A binder to this site on a bacterial VapC family toxin, part of a type II toxin-antitoxin system, faced a mixed chemical problem. The largely helical surface placed aromatic and aliphatic side chains beside charged ones, so covering the oily groups risked stripping water from charges that would then need partners.

Target sequence: MEYRNVLVDTSVIIDFLRKANKKSTYLWNIMSTDSKILISSVTVFELYSGAITENHIEDLKTIMAWFEVIPLSDKIARRSATIYKILRARNQIIEFRDIFIGATAIELLTPLATLNKKHFERIDSINIIN

Starting nanobody: DVQLVESGGGLVQPGGSLRLSCAASGFTLSTYTMGWFRQAPGKEREFIGAIVPRFDVEFYAISEKGRFTISRDNSKNTLYLQMNSLRPEDTAVYYCAKAARPYKIRPSEFGYWGQGTLVTVSS

Structure prediction before any mutation:
Amino acid sequence: MEYRNVLVDTSVIIDFLRKANKKSTYLWNIMSTDSKILISSVTVFELYSGAITENHIEDLKTIMAWFEVIPLSDKIARRSATIYKILRARNQIIEFRDIFIGATAIELLTPLATLNKKHFERIDSINIIN
Amino acid sequence: DVQLVESGGGLVQPGGSLRLSCAASGFTLSTYTMGWFRQAPGKEREFIGAIVPRFDVEFYAISEKGRFTISRDNSKNTLYLQMNSLRPEDTAVYYCAKAARPYKIRPSEFGYWGQGTLVTVSS
Repeated sequence: MEYRNVLVDTSVIIDFLRKANKKSTYLWNIMSTDSKILISSVTVFELYSGAITENHIEDLKTIMAWFEVIPLSDKIARRSATIYKILRARNQIIEFRDIFIGATAIELLTPLATLNKKHFERIDSINIIN
Repeated sequence: DVQLVESGGGLVQPGGSLRLSCAASGFTLSTYTMGWFRQAPGKEREFIGAIVPRFDVEFYAISEKGRFTISRDNSKNTLYLQMNSLRPEDTAVYYCAKAARPYKIRPSEFGYWGQGTLVTVSS
């Protein structure tokens, strides 16, 4: 099944950067389709926060051209707050970064690709793909 | 000035192998997606495959499954196409191509082309 847009989280991108066999990675398999790859600005923060060496930065410069960056808009922030309140009421709180990424997927009506499905399963209405 | 010069074409028997070279000048080859195309007589130019910048990851048109391998040597600023198990229908002029912008990977983004090298597969 092929999607027009796919939001990928940080785990998918880090897996590509760390693995020697790039062709076997989830990111590369998604890129082999015609899907447009979206990332949250939260993912941008995480990637650049971890980039210490000049090689890390050059890798990021290269791959950032492959993605469309989705800002943390007012609508996404409000959706994130709704998700947070629901999860708190259920005693099922997850990391704020995952709430923001999940909210982005929901607001854009896009599937989410992640290597950490359990992080997002608690969020209602999210479409997590393999 | 961007220049792409293909070489290594020639006559080869069915089942044979051939390695094409594309010498690049005027730009750093590893910064751009580089691709191979071919054009058989009377047919439209056909995408074979490409190699993305920096990570040396290749992708191919489904029709070329497993017979062709793209590689590059950054120290010689040269792109290669290794062709194995050649068939008469592989007869074509082979072109290397440079993406117009850095990091683009779709075939519609190639803006610079070599003059081509002829490959003839015949008994």

Every verdict here rested on computed assessments of predicted structures, not on measured affinities. Residues are numbered sequentially along each chain, without an antibody scheme, and belong to the binder unless assigned to the target. Each round was compared with the parent, the best design up to that point.

## Round 1

The swaps were p.Val52Ile, p.Phe55Arg and p.Tyr103Asn. In CDR2, Val52 had touched target Trp28, and Phe55 had nestled among target Phe16, Leu17, Asp59, Thr62, Ile63 and Trp66. Tyr103 in CDR3 had met target Thr62 and Ala65.

The combination was predicted to be severely damaging, and no reliable pose emerged. Putting a charge into a largely hydrophobic pocket was a plausible cause, though it was not tested alone.

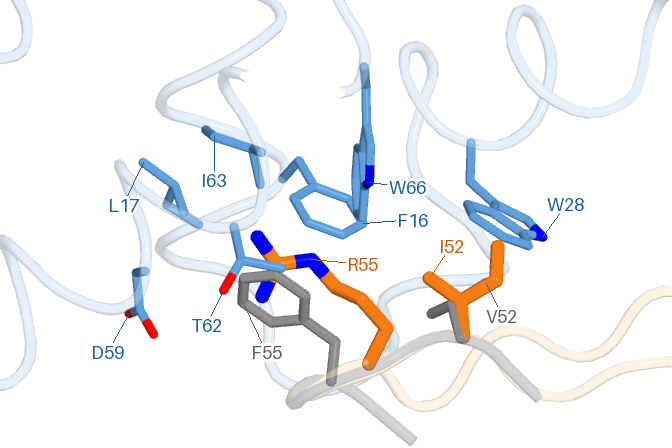
Swaps p.Phe55Arg and p.Val52Ile overlaid on the parent's pose, with old side chains gray, new ones orange and target residues, including Phe16, Trp28 and Trp66, blue. In every panel, a dashed line is a polar contact in that particular model; the text counts only contacts that most of the models share.

## Round 2

Here p.Val57Pro replaced a CDR2 valine lying against target Lys22, Lys23 and Trp28, while p.Arg106Phe replaced a CDR3 arginine beside target Asp34.

Predictions marked the pair as highly damaging and left its placement uncertain. Proline may have distorted CDR2, and phenylalanine probably made a poor neighbor for a carboxylate.

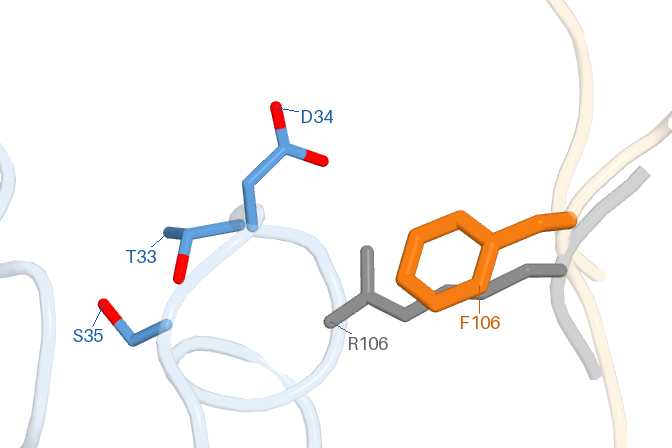
Swap p.Arg106Phe on the parent's pose, near target Thr33, Asp34 and Ser35.

## Round 3

This round combined p.Ser30Tyr, at a CDR1 position without steady contact, and p.Val57Ile, at the valine touching target Lys22, Lys23 and Trp28.

The pair was predicted to be advantageous and became the parent. Ile57 kept those neighbors and also reached target Phe16, whereas Tyr30 found no lasting partner. The pose shifted, and Glu58 traded its salt bridge with target Lys23 for a backbone hydrogen bond. The extra carbon may have filled the hydrophobic patch better, although neither swap was isolated.

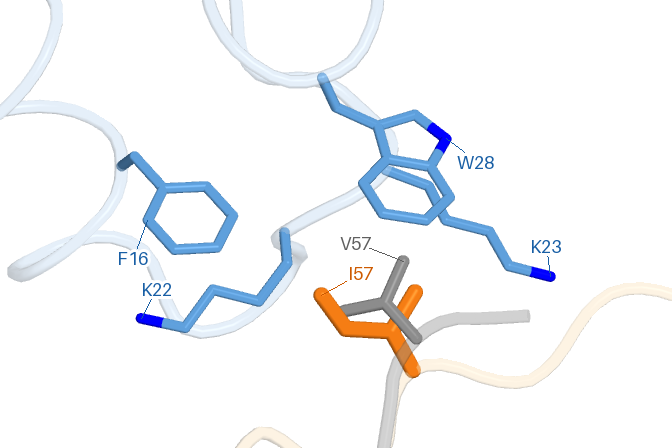
Swap p.Val57Ile with target Phe16, Lys22, Lys23 and Trp28.

## Round 4

CDR2 received p.Val52Ile and p.Arg54Met. Val52 had touched target Trp28 and Trp66, while Arg54 had formed a salt bridge with target Asp59 and hydrogen bonds with target Asn55.

The predicted effect was strongly damaging, with no dependable pose. Methionine retained much of arginine's length but none of its charge, suggesting that the lost polar pairing mattered.

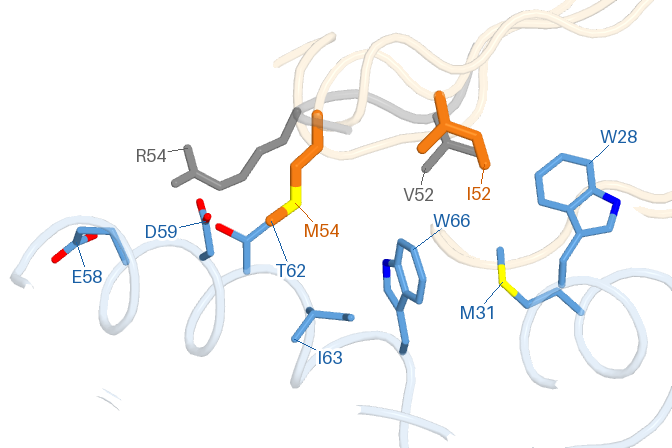
Swaps p.Arg54Met and p.Val52Ile near target Trp28, Glu58, Asp59 and Trp66.

## Round 5

Two CDR2 rings changed through p.Phe55Tyr and p.Phe59Lys. Phe55 had occupied the pocket lined by target Phe16, Leu17, Ile63 and Trp66, and Phe59 had rested on target Trp28.

Together they were predicted to be very damaging. The complex could not be modelled confidently; burying a hydroxyl or losing the ring against tryptophan might each have contributed.

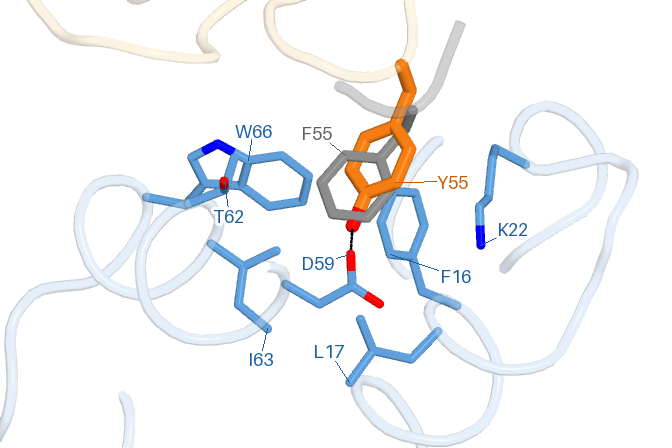
Swap p.Phe55Tyr among target Phe16, Leu17, Ile63 and Trp66.

## Round 6

The swaps were p.Glu58Val, p.Tyr103Phe and p.Arg106Trp. The backbone of binder Glu58 had bonded to target Lys23, Tyr103 had touched target Trp66, and Arg106 had formed salt bridges with target Glu2 and Asp34.

Modelling rated the set severely damaging and gave no trustworthy pose. As in round 2, an aromatic residue had replaced Arg106, so lost charge pairing was one suspect.

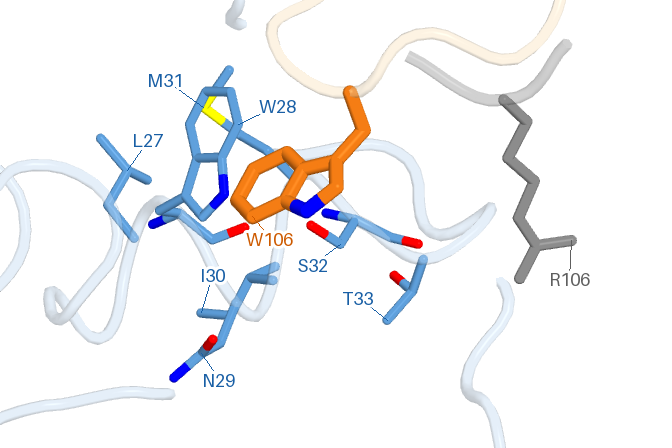
Swap p.Arg106Trp on the parent's pose, beside target Leu27 through Thr33.

## Round 7

Next came p.Thr31Asn and p.Thr33Val in CDR1, with p.Ser108Glu in CDR3. None of the old residues had held steady contact with the target.

These swaps were predicted to be advantageous and were carried forward. Only Asn31 reached the target, grazing its Thr62. Elsewhere, Arg54 gained a hydrogen bond to target Thr62, Arg101 and the Ala100 backbone engaged target Trp66, and Val52 left target Trp28. The swapped residues' own contacts did not explain the gain.

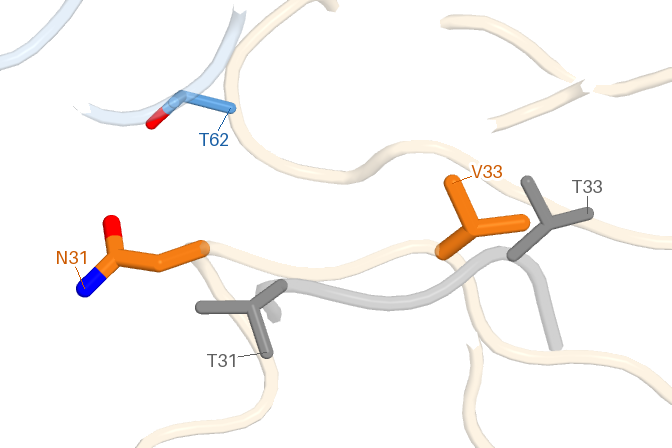
Swaps p.Thr31Asn and p.Thr33Val with target Thr62.

## Round 8

This variant carried p.Arg54Ser, p.Phe55Leu and p.Pro102Gly. Arg54 had paired with target Asp59, Phe55 had filled the pocket, and Pro102 in CDR3 had leaned on target Trp28, Met31 and Trp66.

A heavily damaging effect was predicted, and the pose was unresolved. Every swap removed side-chain bulk, probably sacrificing packing along with the salt bridge.

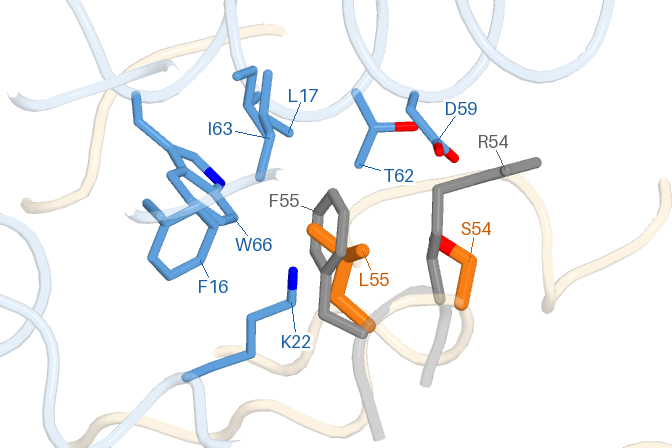
Swaps p.Phe55Leu and p.Arg54Ser near target Phe16, Asp59, Thr62 and Trp66.

## Round 9

CDR3 took p.Ala99Gly and p.Tyr103Gly. Ala99 had lacked a steady partner, while Tyr103 had lain against target Lys36 and Ile37 and hydrogen-bonded to the backbone of target Ile37 and Trp66.

The pair was predicted to be strongly advantageous, giving a new parent. Gly99 made no steady contact, and Gly103 only brushed target Trp28, Met31 and Ser32. However, Arg101 gained packing against target Met31 and hydrogen bonds to the backbone of target Met31 and Thr33. Less bulk and more backbone freedom may have let the loop seat that arginine better.

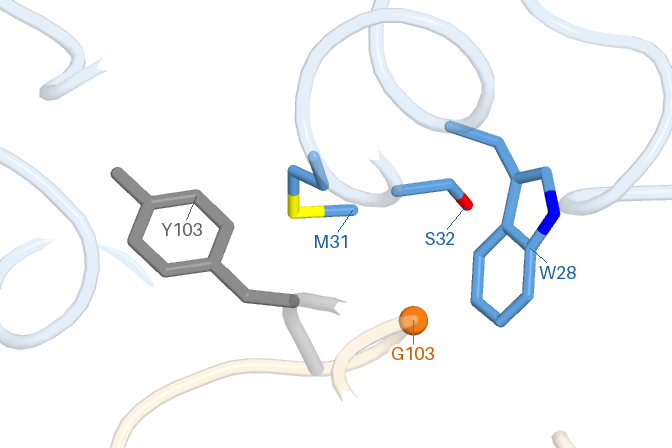
Swap p.Tyr103Gly near target Trp28, Met31 and Ser32, with the old binder laid onto the new pose.

## Round 10

The swaps were p.Asn31Met, p.Phe55Leu and p.Gly103Asn. Asn31 had grazed target Thr62, Phe55 had filled the pocket, and Gly103 had skimmed target Trp28, Met31 and Ser32.

The result was predicted to be highly damaging. Binder Met31 settled against target Glu58, Lys61 and Thr62, and Asn103 against target Trp28 and Ser32, but Leu55 fell short of target Leu17, Lys22 and Ile63. Added peripheral contacts apparently could not offset an underfilled pocket.

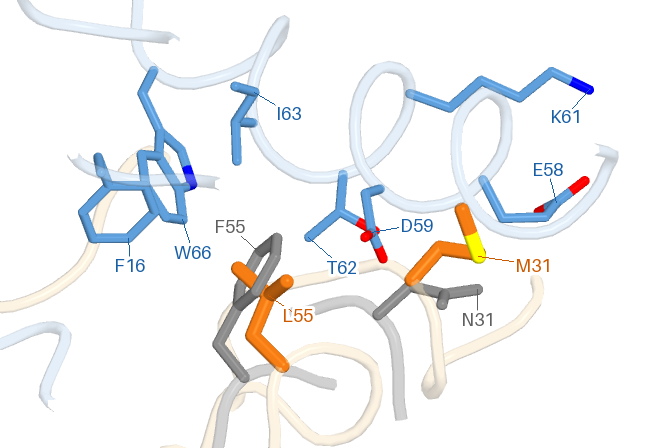
Swaps p.Phe55Leu and p.Asn31Met with target Phe16, Lys61, Thr62 and Trp66.

## Round 11

Here p.Ile57Val accompanied p.Lys104Pro. Ile57 had touched target Phe16, Lys22 and Trp28; Lys104 in CDR3 had bonded to the target's Thr33 backbone and paired with its Asp34.

Predictions classed this as severely damaging. Val57 touched target Lys23 but lost target Phe16, while Pro104 merely grazed target Ala65. Arg101 also lost its bond to target Thr33. Both shorter hydrophobic reach and disrupted polar contacts probably hurt.

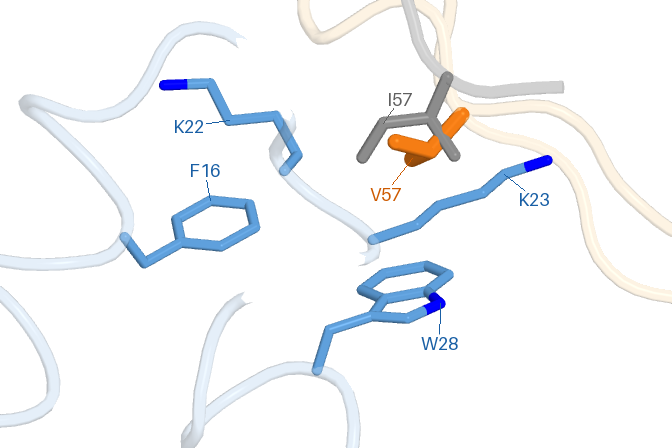
Swap p.Ile57Val beside target Phe16, Lys22, Lys23 and Trp28.

## Round 12

This round joined p.Asn31Arg, p.Phe55Trp and p.Arg101Ile. Asn31 had brushed target Thr62, Phe55 had sat in the pocket, and Arg101 had hydrogen-bonded to the backbone of target Met31, Thr33 and Ser35.

The trio was predicted to be strongly damaging. Trp55 kept the pocket contacts, but Ile101 only packed against target Met31 and Trp66. Arg31 paired with target Glu58 while approaching the like charge of target Lys61. Lost hydrogen bonds, repulsion or crowding by the larger ring could have been responsible.

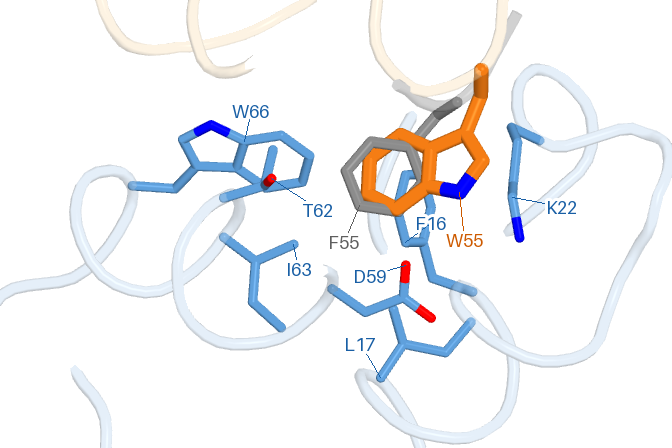
Swap p.Phe55Trp among target Phe16, Leu17, Ile63 and Trp66.

## Round 13

Swaps p.Asn31Arg and p.Phe55Leu were paired, replacing the light touch on target Thr62 and the ring in the pocket.

Their predicted effect was very damaging. Arg31 again sat near both target Glu58 and Lys61, and Leu55 again missed target Leu17, Lys22 and Ile63. This strengthened the inference that leucine filled the pocket poorly, without isolating it.

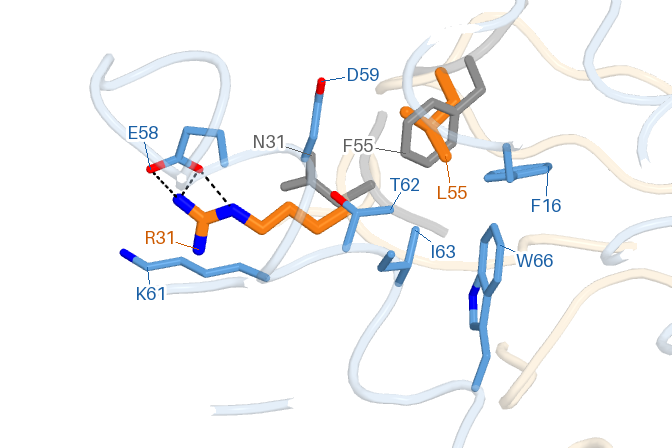
Swaps p.Phe55Leu and p.Asn31Arg near target Phe16, Glu58, Lys61 and Trp66.

## Round 14

The swaps were p.Arg54Tyr and p.Ala100Met. Arg54 had bonded to target Asn55, Asp59 and Thr62, while Ala100 had lightly touched target Ala65 and Trp66.

Modelling found the pair heavily damaging. The pose shifted: Tyr54 entered the pocket, Phe55 lost target Leu17, Asp59 and Thr62, and Met100 had no steady partner. The new ring seemingly competed with Phe55 while forfeiting the salt bridge.

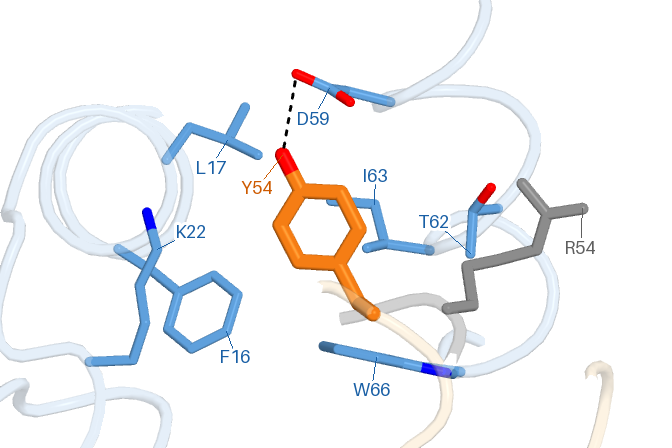
Swap p.Arg54Tyr near target Phe16, Leu17, Asp59 and Trp66, with the old binder laid onto the new pose.

## Round 15

In CDR3, p.Arg101Phe replaced the arginine bonded to the backbone of target Met31, Thr33 and Ser35, and p.Gly103Arg replaced the glycine skimming target Trp28, Met31 and Ser32.

This was predicted to be damaging, though less so than the preceding round. Arg103 packed against the glycine's former neighbors and Phe101 against target Met31 and Trp66, but the backbone bonds vanished, and Lys104 lost target Thr33 and Asp34. Packing appeared a poor substitute for that polar network.

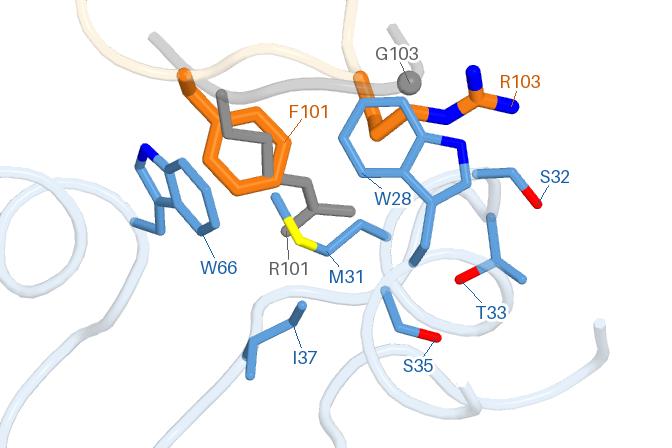
Swaps p.Arg101Phe and p.Gly103Arg with target Trp28, Met31, Thr33 and Trp66.

## Round 16

This variant combined p.Asn31Ser, p.Ile57Val and p.Lys104Pro. Asn31 had grazed target Thr62, Ile57 had reached target Phe16, and Lys104 had held target Thr33 and Asp34.

The set was predicted to be severely damaging. Ser31 behaved much like asparagine, Val57 lost target Phe16, and Pro104 had no stable contact. The resemblance to round 11 implicated the shared swaps without separating them.

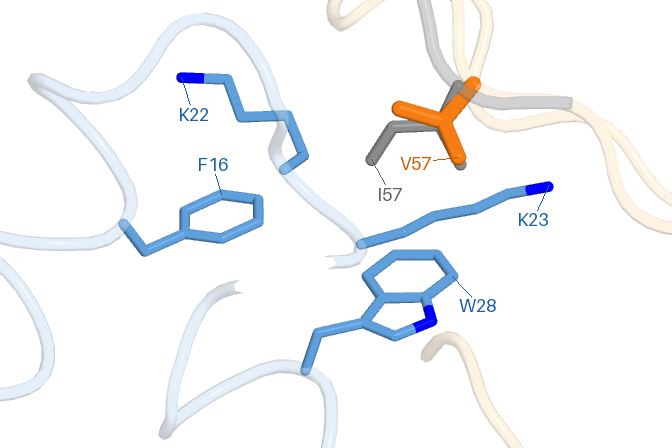
Swap p.Ile57Val with target Phe16, Lys22, Lys23 and Trp28.

## What the predictions favored

The best design came from round 9: DVQLVESGGGLVQPGGSLRLSCAASGFTLYNYVMGWFRQAPGKEREFIGAIVPRFDIEFYAISEKGRFTISRDNSKNTLYLQMNSLRPEDTAVYYCAKGARPGKIRPEEFGYWGQGTLVTVSS

It carried p.Ser30Tyr, p.Thr31Asn, p.Thr33Val, p.Val57Ile, p.Ala99Gly, p.Tyr103Gly and p.Ser108Glu. Together these were predicted to be strongly advantageous over the start, with a confidently modelled interface.

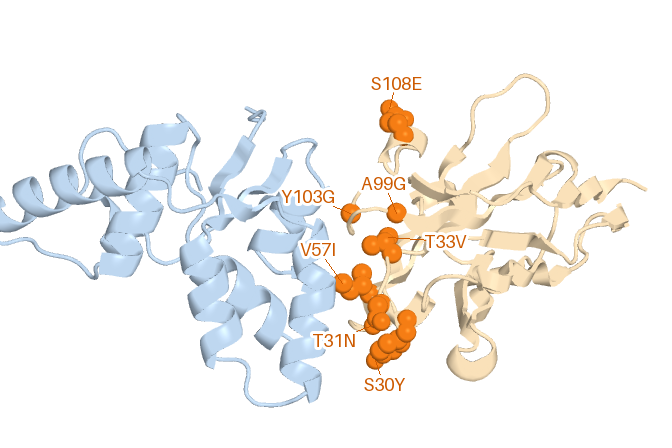
The whole final complex, with the target pale blue, the binder pale orange and side chains differing from the start as orange spheres.

Because swaps always came in groups, preferences at single positions remained inferences. The predictions favored a hydrophobic center: phenylalanine at binder position 55 in the pocket of target Phe16, Leu17, Ile63 and Trp66, isoleucine at 57 reaching target Phe16, and Phe59 and Pro102 against target Trp28.

Around it they favored long, positively charged hydrogen-bond donors: Arg54 at target Asp59, Arg101 along the backbone of target Met31, Thr33 and Ser35, and Lys104 and Arg106 at target Asp34. Glycines at binder positions 99 and 103 appeared to accommodate this arrangement. The predictions disfavored designs that shrank, enlarged or charged the side chain at 55, put a competing ring at 54, introduced proline at 57 or 104, or exchanged those surrounding arginines for uncharged residues.